Client: How can an antibody grip a surface where greasy side chains lie among charges that are costly to shield from water? My target is an RNA-binding protein from Actinomycetota.

Target sequence: MTRRRAPRPAAEAFRVARDRVAPKTGLAAVQAAWSEALGERLAAVAKPVSERAGTLTVECVDGVWAQELDLMQEQLLGRLREELGERAPQALKFRVGRGA

Starting Fv: VH: DVQLQESGPSLVKPSQTLSLTCSVTGDSVTSGLWSWIRKFPGNRLEYMGFVNSNGGTYYNPSLKSRISITRDTSKNQYYLDLNSVTTEDTATYYCANYPLGYWGQGTLVTVSA VL: DIVLTQSPATLSVTPGNSVSLSCRASQSIEQNLHWYQQKSHESPRLLIKYASNSLSGIPSRFSGSGSGTDFTLSINSVETEDFGMYFCQQSDEIPVTFGGGTKLEIK

Predicted starting complex, target first:
Amino acid sequence: MTRRRAPRPAAEAFRVARDRVAPKTGLAAVQAAWSEALGERLAAVAKPVSERAGTLTVECVDGVWAQELDLMQEQLLGRLREELGERAPQALKFRVGRGA
Amino acid sequence: DVQLQESGPSLVKPSQTLSLTCSVTGDSVTSGLWSWIRKFPGNRLEYMGFVNSNGGTYYNPSLKSRISITRDTSKNQYYLDLNSVTTEDTATYYCANYPLGYWGQGTLVTVSA
Amino acid sequence: DIVLTQSPATLSVTPGNSVSLSCRASQSIEQNLHWYQQKSHESPRLLIKYASNSLSGIPSRFSGSGSGTDFTLSINSVETEDFGMYFCQQSDEIPVTFGGGTKLEIK
């Protein structure tokens, strides 16, 4: 189930105060598809926590997993696009979460 | 159930390349992270790096460009190459998965003229 | 690089007594600290992950605690099979680093 995106390219949405960032509604769609897109093993070591301007921030259980997922970034983005279409993020940013 | 076993020479001359093999059973080298760790005389452990499911690698900066970790998925093996060794590379070398729950038995490699 | 300092370097104990081993990190690593046991002629064995989570099959006399920079491995009622080296390891940031170890030996 794909969340509704603004119906447009930046030009249309016009830009409405361009300064705007993408709504967080994309985050909920990514969170719902996370395990399916990544598989249970990777979903157990990382979770999406925020989304801004097309970049999804992902918290990882430790620095080794943050490094690993960064190496896999293009593969992960491709899998998210297969699940979410237009609602998939354009980039991923990985950091170590608090409280593991 | 997962088992790892190191193999390779126990003696390497300075300036040569140290080459080791890790044979994995009970899991696939195309799944997860596969590490090399070494233990120096005096009980100091160093995490050397990993190879991932896509063949991507991470290397400890302390090893700079001397290290290469590769794999052969048809043999379910992965490899360590450490070039330009010195006597300071004398250590017991371990292969392990990540998290470091399964380790090989370790192989002592002595670097000596 | 994050430095892990283990103390004491050697801990002599009579079987049946309890001990605590210390690991101190040079910066906060939250709970990303893991404990290993290594007996003579064996590979390291993961005992505790993420500061306090025991692995399946580890005797209940082993427990871990701490967060931030100060961590403790406790062994209640040490048994003769427990003698050997104990290492802490952090995974909070790369490169992964290990402590220098504590040797647990018979008094």

Consultant: It needs to cover the nonpolar atoms while leaving polar groups with partners. All structures and outcomes here are computed, not measured. Numbering is sequential along each chain; antibody residues carry VH or VL, and unprefixed residues are the target's.

Client: What do VH Y98->R and VL I94->D do?

Consultant: The tyrosine hydrogen-bonds to D62 and lies against D62, V64 and W65; the isoleucine touches V64 and Q67. The variant ranks far worse than the start, with no reliable pose. Both substitutions put charge beside V64, which probably prefers nonpolar cover.

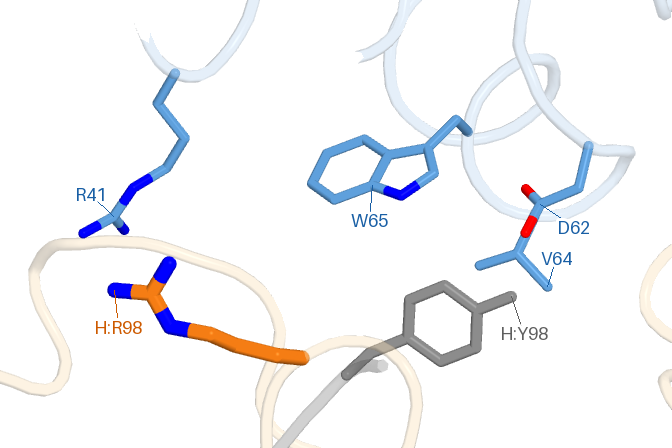
VH Y98->R overlaid on the earlier pose, old side chain gray and new orange, with target R41, D62, V64 and W65 in blue. Only one of the repeated predictions is pictured each time, with dashes for its possible hydrogen bonds; a bond that most other predictions lack is treated as absent in the text.

Client: And VH L33->N with VH N54->Y?

Consultant: The leucine rests on W65 and E68, and the asparagine hydrogen-bonds to Q75. This pair ranks far worse. VH N33 bonds to E68 and VH Y54 to the L71 and M72 backbone, but the pose shifts, breaking bonds to R41 and G63. Uncovering W65 may contribute.

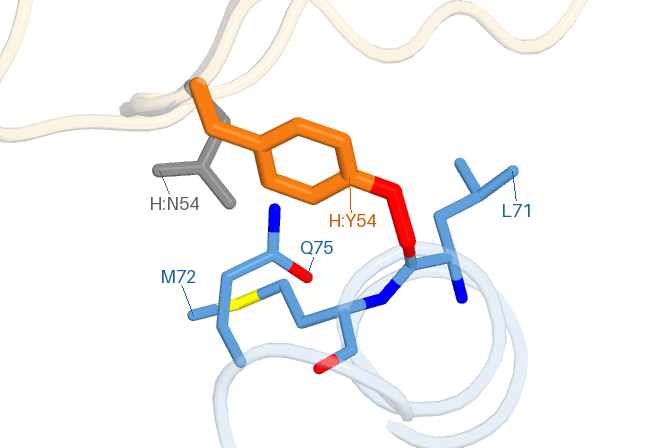
VH N54->Y beside target L71, M72 and Q75.

Client: What about VH N54->H and VH Y98->V?

Consultant: These replace the partner of Q75 and the ring over D62, V64 and W65. The result ranks far worse and cannot be placed confidently. Valine lacks tyrosine's reach and hydroxyl, a plausible cause that this round does not isolate.

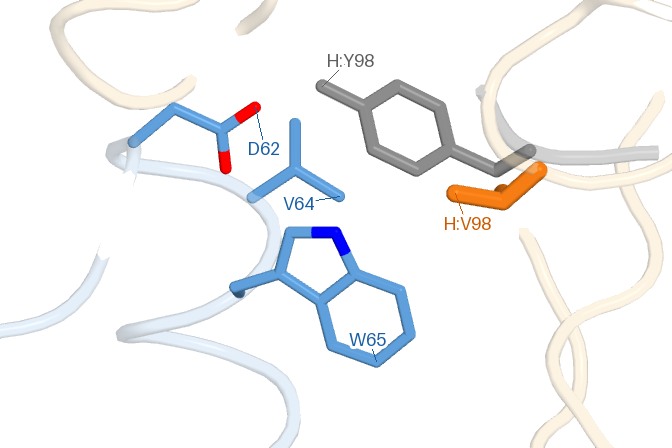
VH Y98->V overlaid on the earlier pose, with target D62, V64 and W65.

Client: How do VL E93->D and VL I94->W fare?

Consultant: The glutamate grazes G63, while the isoleucine meets V64 and Q67. The design ranks far worse, with no dependable pose. Tryptophan may be too bulky here.

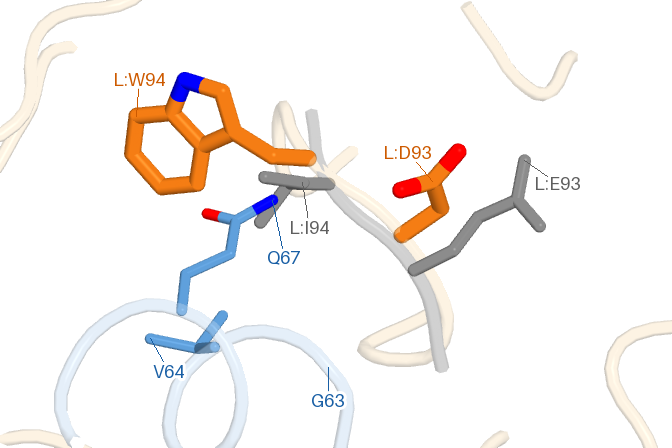
VL I94->W and VL E93->D near target G63, V64 and Q67.

Client: And VL Q31->M with VL I94->M?

Consultant: The glutamine has no lasting contact; the isoleucine sits against V64 and Q67. This ranks better and becomes the incumbent, the design that later rounds build on. VL M94 keeps those neighbors and adds G63, although VH F50 leaves V64. Methionine's flexibility plausibly suits the start of this helix. VL M31 stays unengaged, but its contribution cannot be excluded.

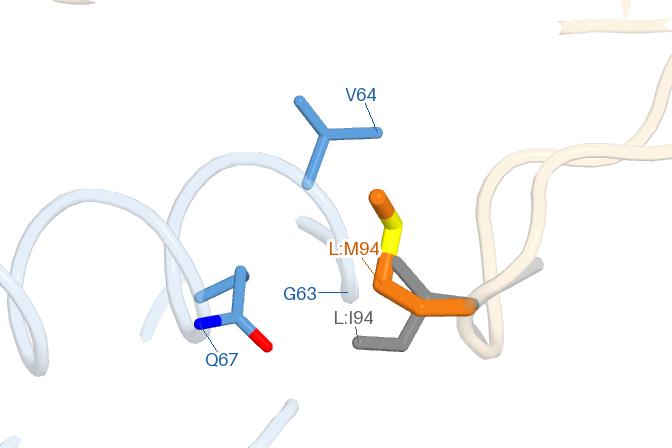
VL I94->M with target G63, V64 and Q67.

Client: What follows from VH S31->R and VL N32->E?

Consultant: The serine hydrogen-bonds to R41, and the asparagine touches D62. Against the incumbent, this ranks far worse. The arginine only brushes R41, and the glutamate lies against V96. Like-charge repulsion is plausible at both sites.

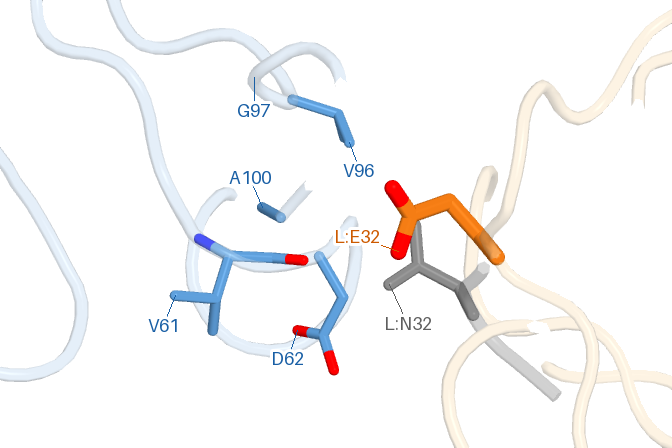
VL N32->E among target V61, D62, V96, G97 and A100.

Client: Suppose VH L100->P joins VL M31->Q, VL E93->D and VL M94->I?

Consultant: Only VL M94 has steady contacts, with G63, V64 and Q67. The combination ranks far worse. Isoleucine gives up G63, and proline might distort CDR-H3, but the contacts alone hardly explain so large a drop.

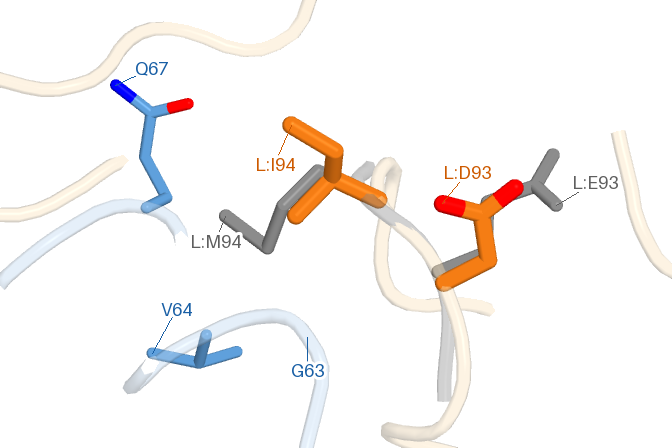
VL M94->I and VL E93->D beside target G63, V64 and Q67.

Client: What about VH S31->Y, VH Y58->Q, VL E30->T and VL S91->G?

Consultant: In order, the originals bond to R41, touch Q67, touch R98, and bond to D62 and the G63 backbone. The set ranks far worse. VH Y31 leans on R41 and VH Q58 bonds to Q67 and E68, but VL T30 disengages. VL G91 makes only backbone bonds, and VL Y50 also loses its bond to D62. Depriving that carboxylate of partners is probably costly.

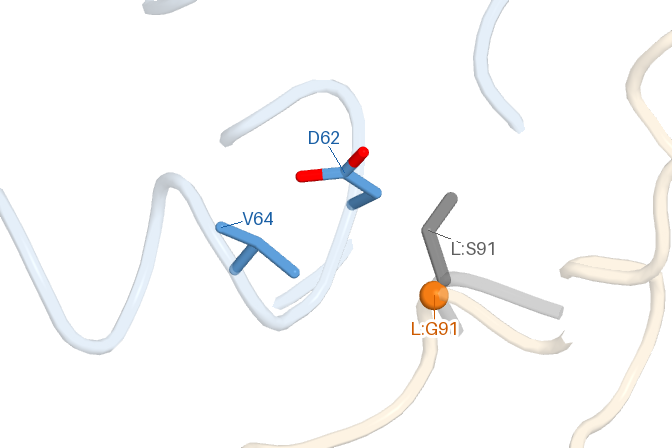
VL S91->G near target D62 and V64.

Client: And VH N54->L with VL S91->N?

Consultant: The asparagine bonds to Q75, the serine to D62 and the G63 backbone. This variant ranks far worse. Leucine settles against M72 and Q75. VL N91 preserves the serine's bonds, but VL N32 and VL Y50 lose D62, suggesting that the larger side chain crowds them.

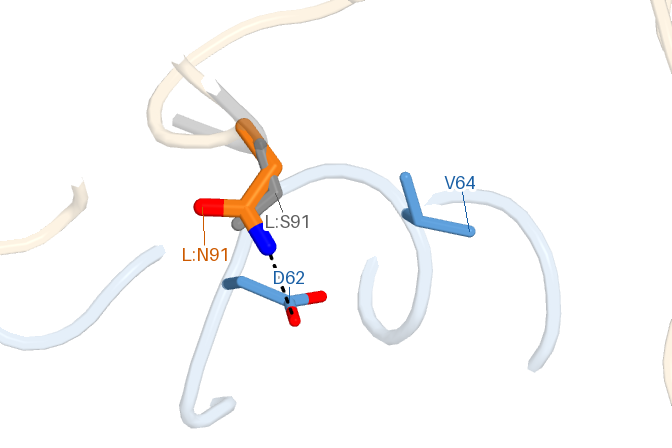
VL S91->N with target D62 and V64.

Client: And VH N54->L with VL E30->D?

Consultant: The asparagine again starts on Q75, and the glutamate lies along R98. This pair ranks better, and both substitutions carry forward. Leucine covers M72 and Q75, while the shorter aspartate keeps R98 and adds a hydrogen bond to the G99 backbone. Either could help. Since the leucine appears in both rounds, VL N91 looks like the previous round's liability.

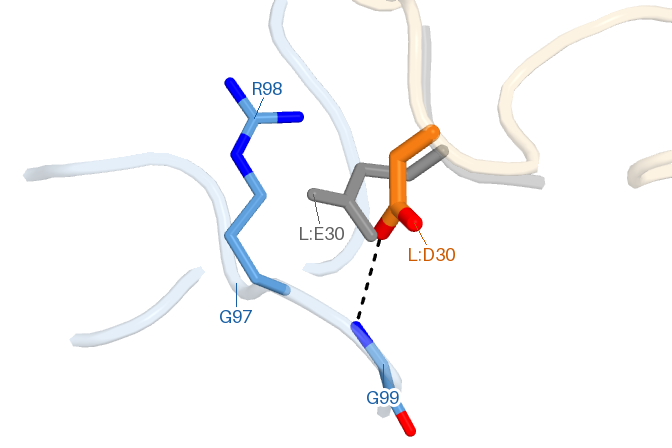
VL E30->D beside target G97, R98 and G99.

Client: What happens with VH L33->F, VH T57->A, VH L100->F and VH G101->E?

Consultant: VH L33 touches W65 and E68, the threonine skims L71, and the others have no steady contact. The design ranks better, so all four enter the incumbent. VH F33 spans V64 as well as W65 and E68, while the other positions gain no contacts. The ring probably fills this helical face more fully, though its effect is not isolated.

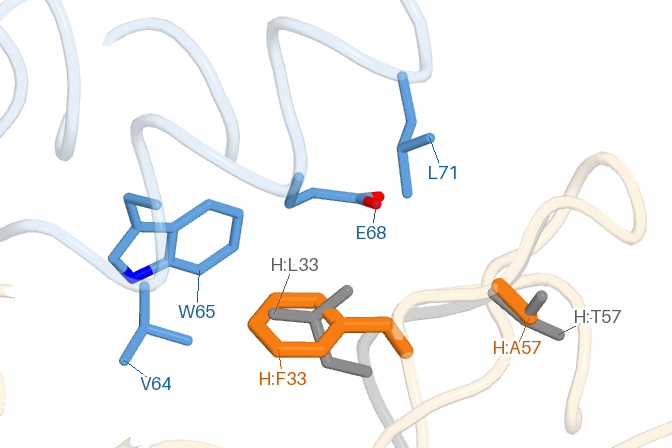
VH L33->F and VH T57->A with target V64, W65, E68 and L71.

Client: How about VH F50->N and VL D30->H?

Consultant: The phenylalanine covers Q67, E68 and L71; the aspartate engages R98 and G99. Together the substitutions rank far worse. Asparagine bonds to E68, histidine finds no stable partner, and the salt bridge from VL D92 to R98 disappears. A hydrogen bond seemingly cannot repay the lost packing and loop contacts.

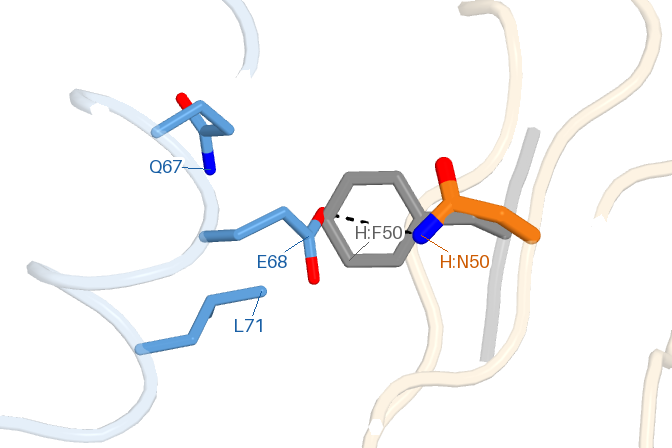
VH F50->N near target Q67, E68 and L71.

Client: And VH F33->N, VH Y98->I, VL D30->A and VL V96->F?

Consultant: The two rings together cover D62, V64, W65 and E68, the aspartate holds R98 and G99, and the valine grazes V64. This ranks far worse, without a trustworthy pose. Removing both rings from V64 and W65 is a likely factor.

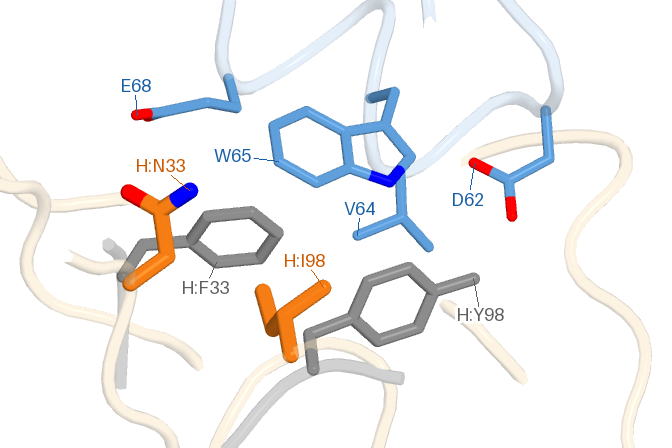
VH F33->N and VH Y98->I overlaid on the earlier pose, with target D62, V64, W65 and E68.

Client: What do VL D30->E and VL M94->I do?

Consultant: The aspartate meets R98 and G99, the methionine G63, V64 and Q67. Restoring these starting residues ranks far worse and leaves the pose uncertain. That suggests at least one of the earlier substitutions matters, without showing which.

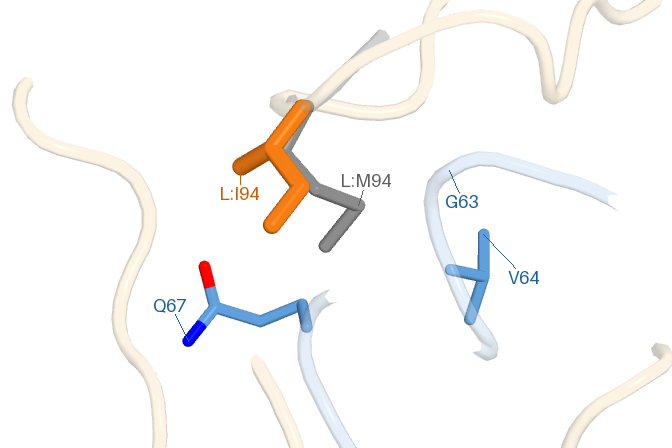
VL M94->I overlaid on the earlier pose, with target G63, V64 and Q67.

Client: And VH G56->M with VH Y58->S?

Consultant: The glycine scarcely reaches L71, and the tyrosine rests on Q67. The pair ranks worse. Methionine contacts L71 and serine bonds to E68, but VH F50 trades Q67 and L71 for V64, which VH F33 loses. The new contacts may come at the expense of better aromatic packing.

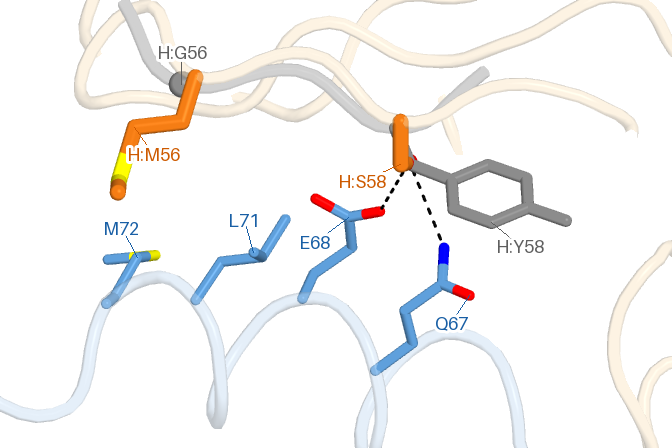
VH Y58->S and VH G56->M among target Q67, E68, L71 and M72.

Client: Which design leads overall?

Consultant: The incumbent ranks far better than the start, with a confidently predicted interface. It carries VH L33->F, N54->L, T57->A, L100->F and G101->E, plus VL E30->D, Q31->M and I94->M.

Final sequence: VH: DVQLQESGPSLVKPSQTLSLTCSVTGDSVTSGFWSWIRKFPGNRLEYMGFVNSLGGAYYNPSLKSRISITRDTSKNQYYLDLNSVTTEDTATYYCANYPFEYWGQGTLVTVSA VL: DIVLTQSPATLSVTPGNSVSLSCRASQSIDMNLHWYQQKSHESPRLLIKYASNSLSGIPSRFSGSGSGTDFTLSINSVETEDFGMYFCQQSDEMPVTFGGGTKLEIK

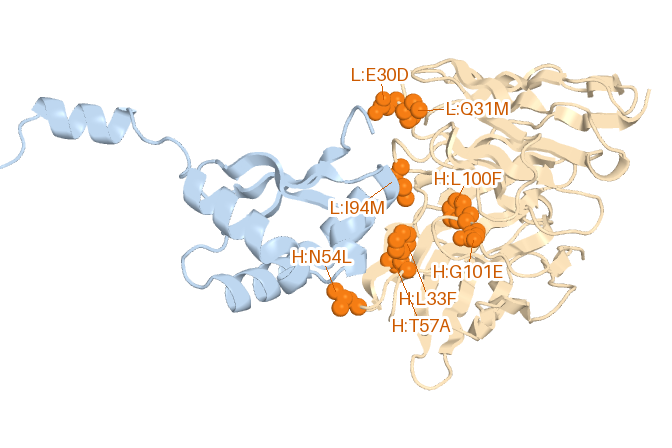
The final complex, target pale blue and binder pale orange, with side chains that differ from the start as orange spheres.

Client: So what does this target want?

Consultant: The predictions favor surrounding D62 with hydroxyl donors from VH Y98, VL Y50 and a compact VL S91, with neutral VL N32 alongside. Along the helix from G63 to Q75, they favor aromatic cover from VH F33, VH F50, VH Y58 and VH Y98, flanked by flexible VL M94 and nonpolar VH L54. The other charges get polar partners: VH S31 for R41, VH N52 for E68, and acidic VL D30 and VL D92 near R98.

Because the substitutions come in groups, individual preferences remain inferences. Still, the predictions argue against placing charge beside V64, pairing like charges, crowding or stripping the partners of D62, and trading aromatic packing for small polar side chains.